# Nanobody mutations against the RCK C-terminal domain of PBPRA2144

The target was the RCK C-terminal domain of the putative transport protein PBPRA2144 from Photobacterium profundum.

Target sequence: KEAEEFEVQNGHKKQNLHTLNVAIRNPNLNGLQLKDVPALAEGDIVCSRLKRGEKLHVPRPDTRIETNDLLHLVGAKHALEKARLVIGE

Starting nanobody, numbered sequentially along the chain: EVQLVESGGGLVQAGGSLRLSCVASGIDLEDNALAWYRQPPGNERDWVATIFQDNKLYADSVKGRFTVSRDNAKNTLYLQMNSLEPEDTATYYCWDFEEEIWGQGTLVTVSS

Everything said here about structures and binding was predicted by computation rather than measured.

## CDR contacts with the target's strands

Round 1 tested T50→I in CDR2. The variant was predicted to bind far less tightly than the parent sequence, at this point the starting nanobody, and was dropped. T50 had only grazed target L17. The isoleucine variant could not be placed reliably on the target, so no contacts were available to explain the loss.

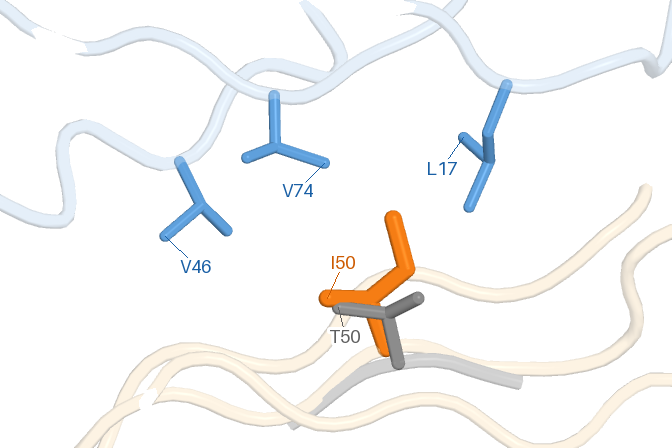
T50→I beside target L17, V46 and V74, with the old side chain gray, the new one orange and target residues blue. Throughout, dashed lines are the polar contacts of just the one model drawn; the description keeps to bonds found in a majority of the models.

Round 2 set E98→I in CDR3 against the parent sequence, and predicted binding was about level. E98 had hydrogen-bonded to target S48 and formed a salt bridge with R49. Isoleucine gave up both bonds but packed against target R49 and H72, while binder D31 and Q53 picked up contacts with target R60. These gains may have offset the lost bonds. The parent kept E98.

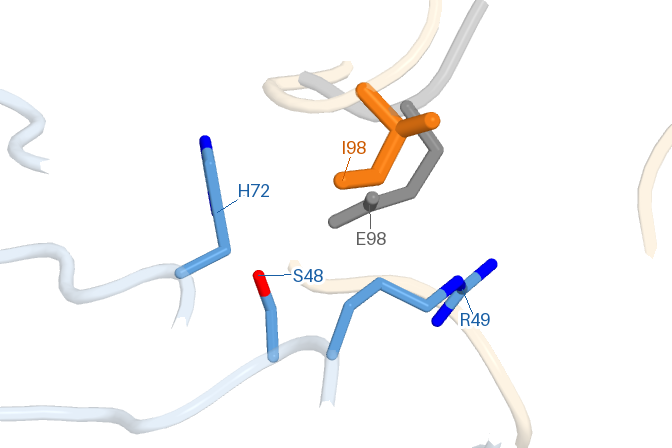
E98→I with target S48, R49 and H72.

In round 3, D31→W/F52→Y brought a large predicted loss of binding and was discarded. In CDR1, D31 had rested on target V58 and bonded to R49 through its own backbone. In CDR2, F52 had lain against target V46, S48 and V58. Both replacements added bulk, but with no dependable pose, crowding at either site remained a guess.

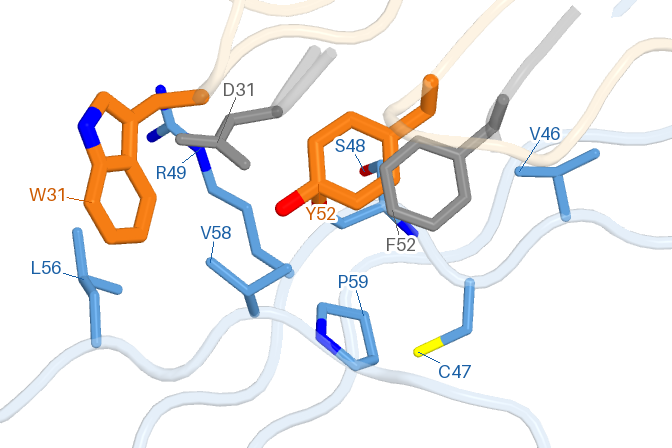
D31→W/F52→Y near target V46, S48, R49 and V58.

In round 4, L57→N/E98→L left the nanobody a much weaker binder in the prediction and was not kept. L57 in CDR2 had packed on target D44, and E98 had paired with target R49. No trustworthy complex emerged. Since isoleucine had been tolerated at 98, losing that charge alone seemed an unlikely explanation.

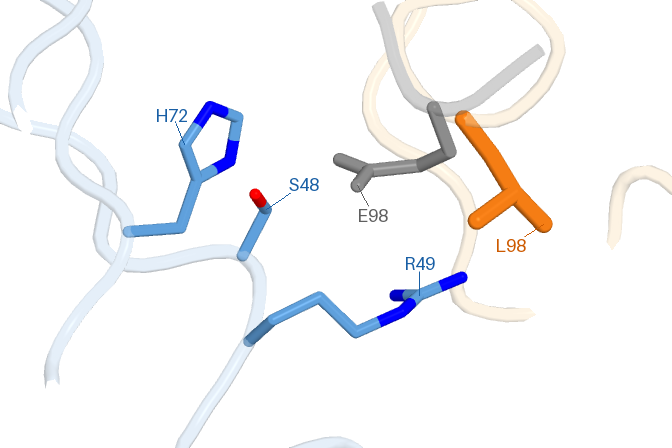
E98→L, overlaid on the parent's pose, with target S48, R49 and H72.

Round 5 tried F52→L/A59→I, both in CDR2. The computed effect on binding was strongly negative, and the parent stood. The pair removed the aromatic ring from target V46, S48 and V58 and enlarged a residue that had just brushed target Q15. The binding mode became uncertain, and neither mutation could be singled out.

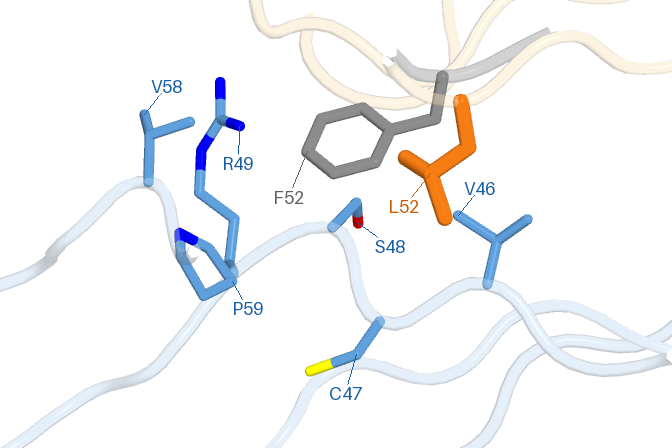
F52→L, overlaid on the parent's pose, with target V46, S48 and V58.

Under Q53→P/F97→K in round 6, predicted binding was severely impaired, and the pair was rejected. Q53 in CDR2 had hydrogen-bonded to the backbone of target P59, and F97 in CDR3 had covered target L17, T19 and V74. Proline cannot donate that bond, and lysine is a poor match for a mostly nonpolar patch. Either could have mattered, but no reliable pose was found.

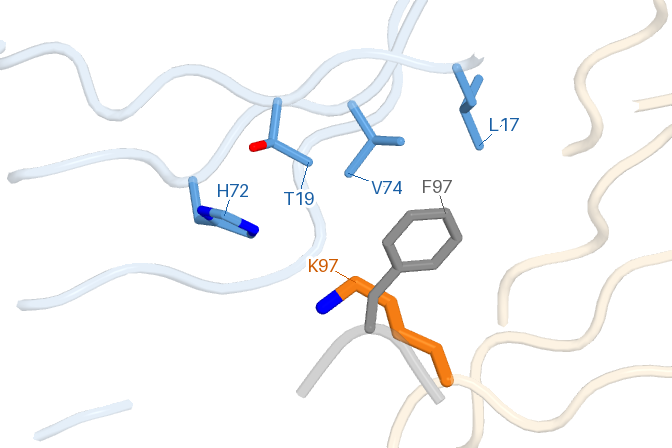
F97→K with target L17, T19, H72 and V74.

## CDR2 and the surface around target V46

Round 7 introduced N55→K in CDR2. On its own, this mutation was predicted to tighten binding, and it entered the parent sequence. N55 had made only glancing contact with target I45 and V46, whereas lysine hydrogen-bonded to the backbone of I45. Its long, flexible side chain probably brought a donor within reach of a carbonyl that asparagine had missed.

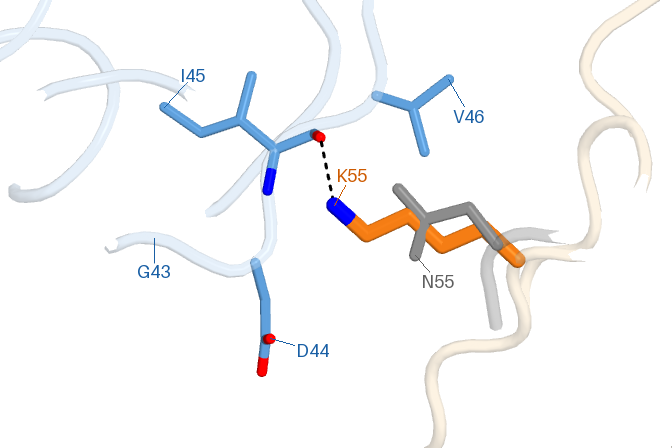
N55→K with target G43, D44, I45 and V46.

Round 8 compared T50→E with the new parent, and the predicted advantage went to the parent by a wide margin. Threonine, still scarcely touching target L17, was retained. The variant had no credible pose to inspect, although burying a carboxylate beside a leucine would generally be costly.

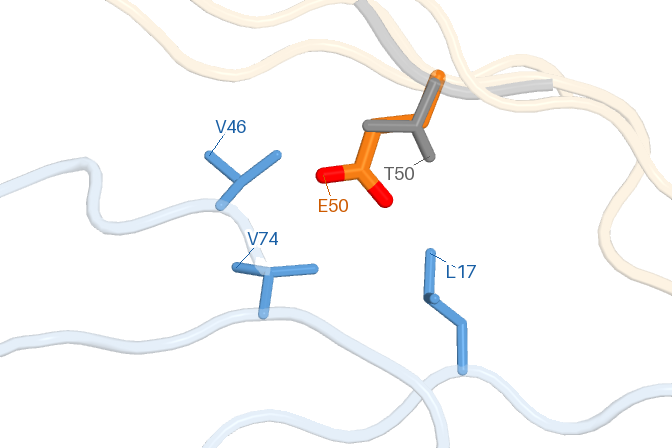
T50→E, overlaid on the parent's pose, with target L17, V46 and V74.

When the binder took on T50→L/F52→M in round 9, the result was a predicted improvement in binding, and both mutations were carried forward. L50 packed against target L17, V46 and V74, while M52 kept the phenylalanine's contacts with V46 and S48. Binder K55 added hydrogen bonds to the backbone of target A41 and G43 and settled against V46.

Leucine branches farther from the backbone than threonine or isoleucine, so it may have reached this nonpolar patch in a way they could not. The gain nevertheless belonged to the pair.

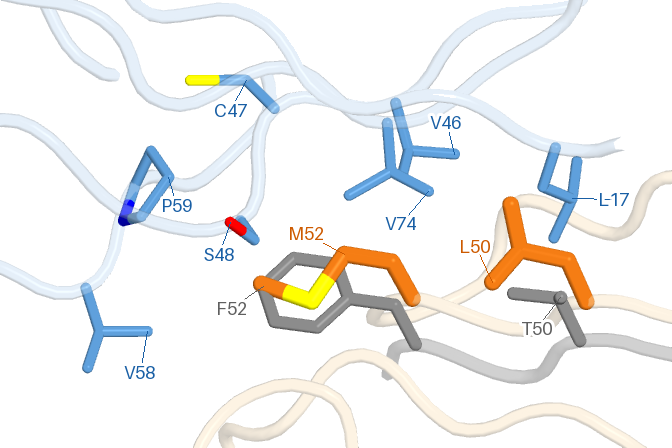
T50→L/F52→M with target L17, V46, S48 and V74.

In round 10, L57→N/A59→L made for a far weaker predicted binder and was set aside. N57 hydrogen-bonded to the backbone of target D44 but lost the leucine's packing on I45, and L59 touched target Q15 no more than alanine had. Framework W47 gained contacts with target Q15 and N16, but framework D60 let go of Q15, and K55 lost its bond to target A41. The new contacts apparently did not repay those losses.

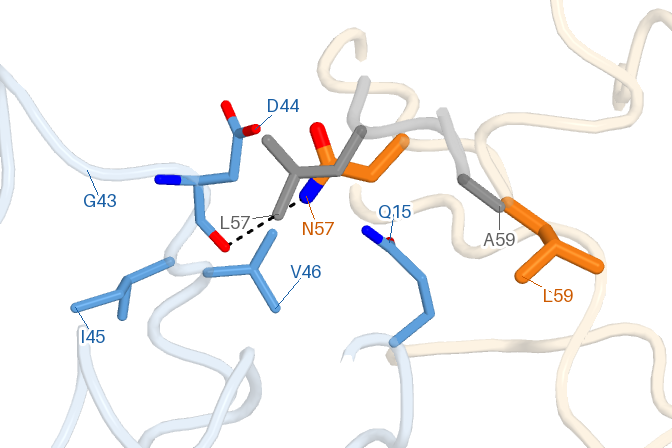
L57→N/A59→L with target Q15, D44, I45 and V46.

The predicted effect of L57→F/E98→D in round 11 was negative, so the parent was unchanged. F57 packed on target D44 and V46, where leucine had met D44 and I45. D98 kept the salt bridge to target R49 and hydrogen-bonded to S48. Binder K55, however, lost its bonds to target A41 and G43, a possible cause that could not be traced to either mutation.

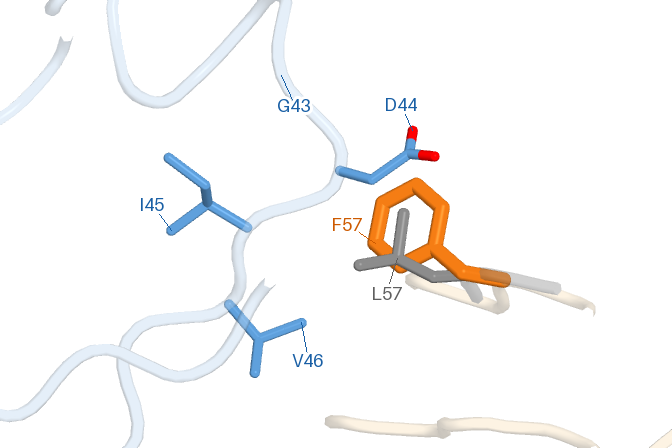
L57→F with target G43, D44, I45 and V46.

With M52→F/L57→F in round 12, modelled binding was improved, and this variant became the parent sequence. The restored F52 touched target V46 and S48, as methionine had. F57 held target D44 and I45 and also reached L17, while K55 kept its backbone bonds. The larger ring plausibly extended the nonpolar contact made by L50. Its different fit in round 11 suggested that its value depended on the residues at 52 and 98.

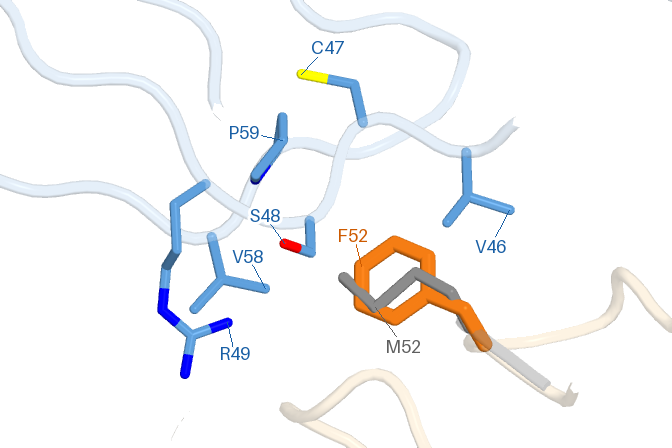
M52→F with target V46, S48, V58 and P59.

## CDR1, CDR3 and the flanks of CDR2

Round 13 tested D31→I/E98→D. The variant was expected to bind less tightly than the parent and was not adopted. Locally little changed: I31 kept the backbone bond to target R49 and the packing on V58, and D98 still engaged S48 and R49. Framework E44 gained a salt bridge to target K14, but K55 lost target A41 and G43, and F57 lost L17. As in round 11, the shorter acid may have tugged the binder slightly out of position, though it was never tested alone.

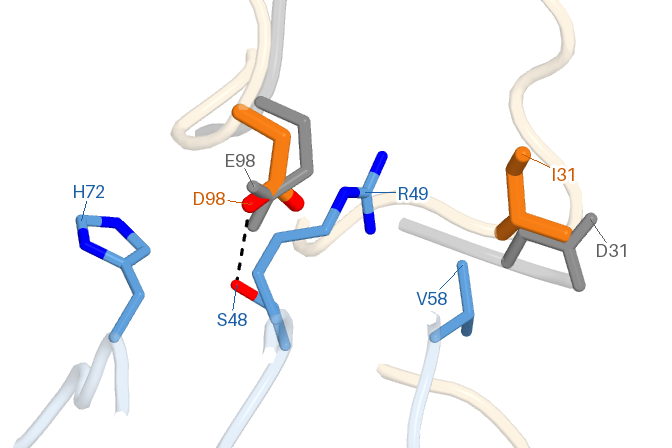
D31→I/E98→D with target S48, R49, V58 and H72.

In round 14, F52→M/A59→H was weighed against the parent, which held a large predicted advantage and was kept. M52 touched target V46 but not S48, and H59 found no lasting partner. The binder shifted, breaking the bonds from K55 to target A41 and G43 and from D60 to target Q15. Methionine had been accommodated in round 9, so suspicion fell more on histidine, although position 57 had also changed since then.

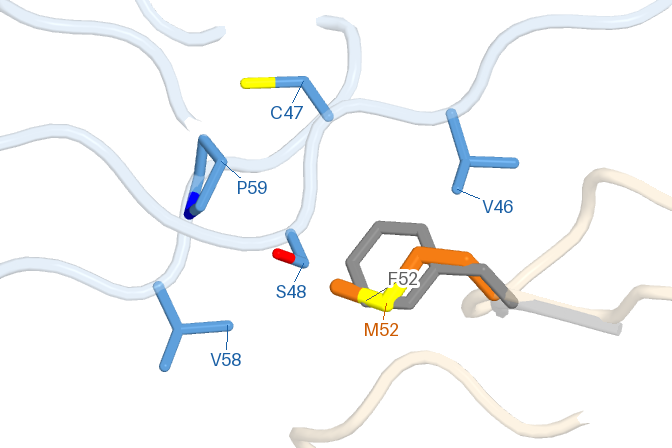
F52→M with target V46, S48, V58 and P59.

Adopting D31→A/F57→W in round 15 would have meant a steep loss of predicted binding, so the parent stayed. A31 preserved the contacts with target R49 and V58. W57 kept target D44 and I45 and added V46 and G75, but left L17. Meanwhile L50 came off target V46, and K55 lost its bonds to A41 and G43. The indole may have been too large, gaining contacts at its neighbors' expense.

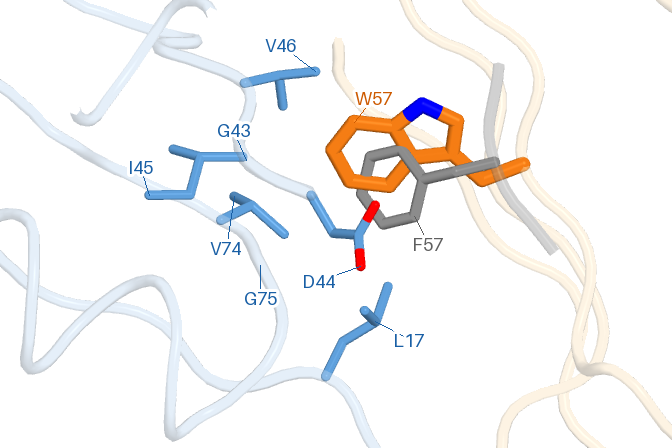
F57→W with target L17, D44, I45, V46 and G75.

## The binder's side chains facing target L17 through R49

In round 16, L50→I/F52→V left a much poorer binder by prediction and was abandoned. The nanobody took a different pose. I50 only skimmed target S48 and V74, where leucine had packed on L17, V46 and V74, and V52 moved to L17 from the phenylalanine's place on V46 and S48. Two short-reaching, β-branched side chains probably could not fill the same space, consistent with the result for isoleucine in round 1.

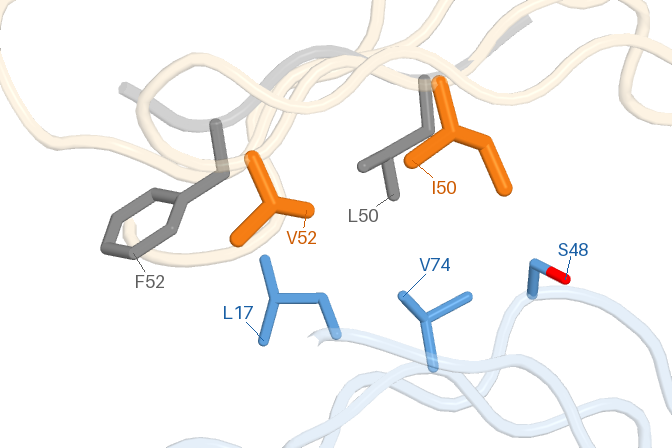
L50→I/F52→V, with the parent overlaid on the variant, near target L17, S48 and V74.

Round 17 combined K55→T/F97→L, whose computed effect on binding was negative, and neither was retained. T55 still packed on target V46 but made none of the lysine's bonds to the backbone of A41, G43 and I45. L97 held target V74 while losing L17 and T19, and L50 slipped off V46. Both replacements seemed to lack the necessary reach, though their costs could not be separated.

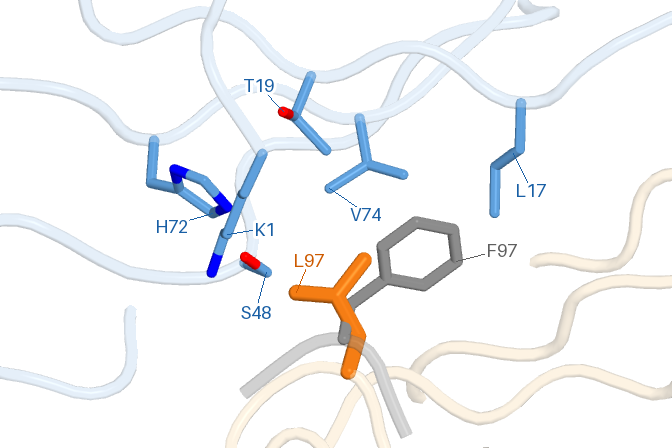
F97→L with target L17, T19, H72 and V74.

Under F52→L/K55→L in round 18, predicted binding was greatly impaired, and the parent remained. L52 kept target V46 and S48, and L55 packed on V46, but a hydrocarbon side chain could not replace the lysine's hydrogen bonds. Binder Q53 also lost its bond to target P59, and F57 traded target L17 and I45 for V46. Nonpolar contact alone appeared insufficient to hold CDR2 in place.

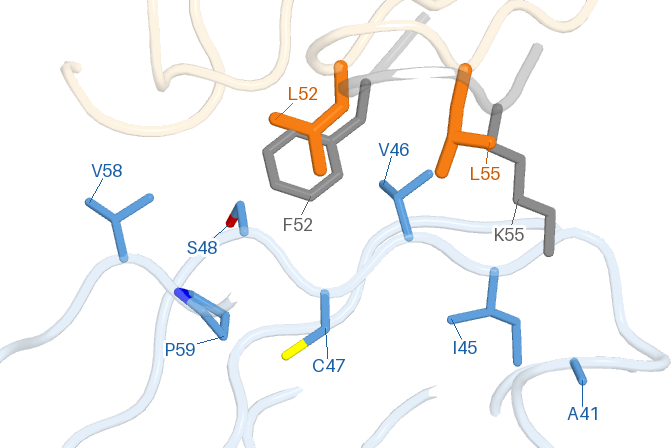
F52→L/K55→L with target A41, I45, V46 and S48.

Round 19 tested E98→K by itself. The variant was predicted to bind far less tightly than the parent and was dropped. K98 still lay against target R49, but the salt bridge and the hydrogen bond to S48 were gone. K55 lost target A41 and G43, and F57 moved from target L17 toward V46. Because neutral isoleucine had been tolerated in an earlier parent, repulsion from R49 was a likelier cause than the missing salt bridge alone.

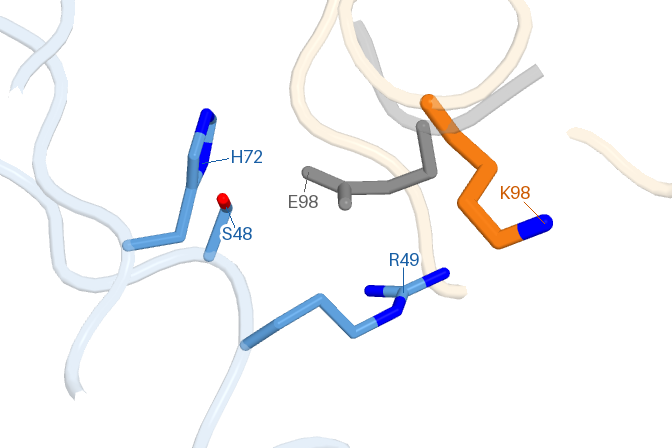
E98→K with target S48, R49 and H72.

## The whole interface

The best design was the round 12 variant, which carried T50→L/N55→K/L57→F, all in CDR2. Its modelled interface was confident, and it was predicted to bind far better than the starting nanobody.

Final sequence: EVQLVESGGGLVQAGGSLRLSCVASGIDLEDNALAWYRQPPGNERDWVALIFQDKKFYADSVKGRFTVSRDNAKNTLYLQMNSLEPEDTATYYCWDFEEEIWGQGTLVTVSS

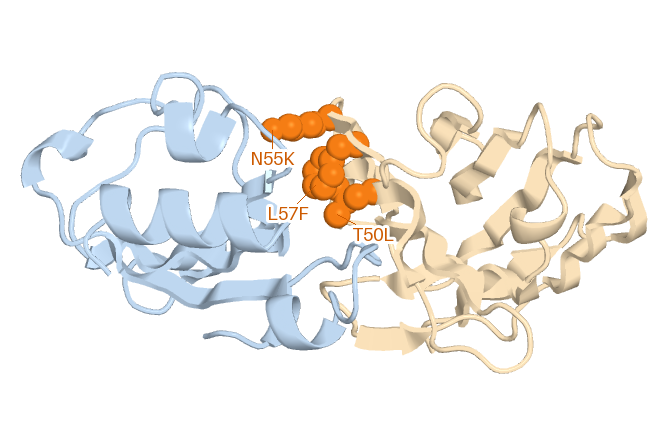
The final complex, with the target pale blue, the binder pale orange and the side chains at 50, 55 and 57 as orange spheres.

The predictions favored nonpolar side chains with enough reach to cover target L17, V46 and V74. Binder L50 contacted all three, flanked by F52 on target V46 and S48, F57 on L17, D44 and I45, and F97 on L17, T19 and V74. Methionine also served at 52 in one setting.

Around that patch, they favored a long hydrogen-bond donor at 55, where lysine met the backbone of target A41, G43 and I45. Glutamate at 98 suited target S48 and R49, although isoleucine did about as well. Supporting contacts ran from binder N32 and the backbone of D31 to target R49, from Q53 to target P59, and from framework D46, W47 and D60 to target K14, Q15 and L17.

The clearest things to avoid were isoleucine or glutamate at 50 and lysine at 98. Variants with larger residues at 59, asparagine or tryptophan at 57, leucine or valine at 52, or aspartate at 98 also fared worse in the predictions, but only paired mutations supplied that evidence. Setbacks often coincided with K55 losing backbone bonds, so the predictions favored added packing that left those bonds intact.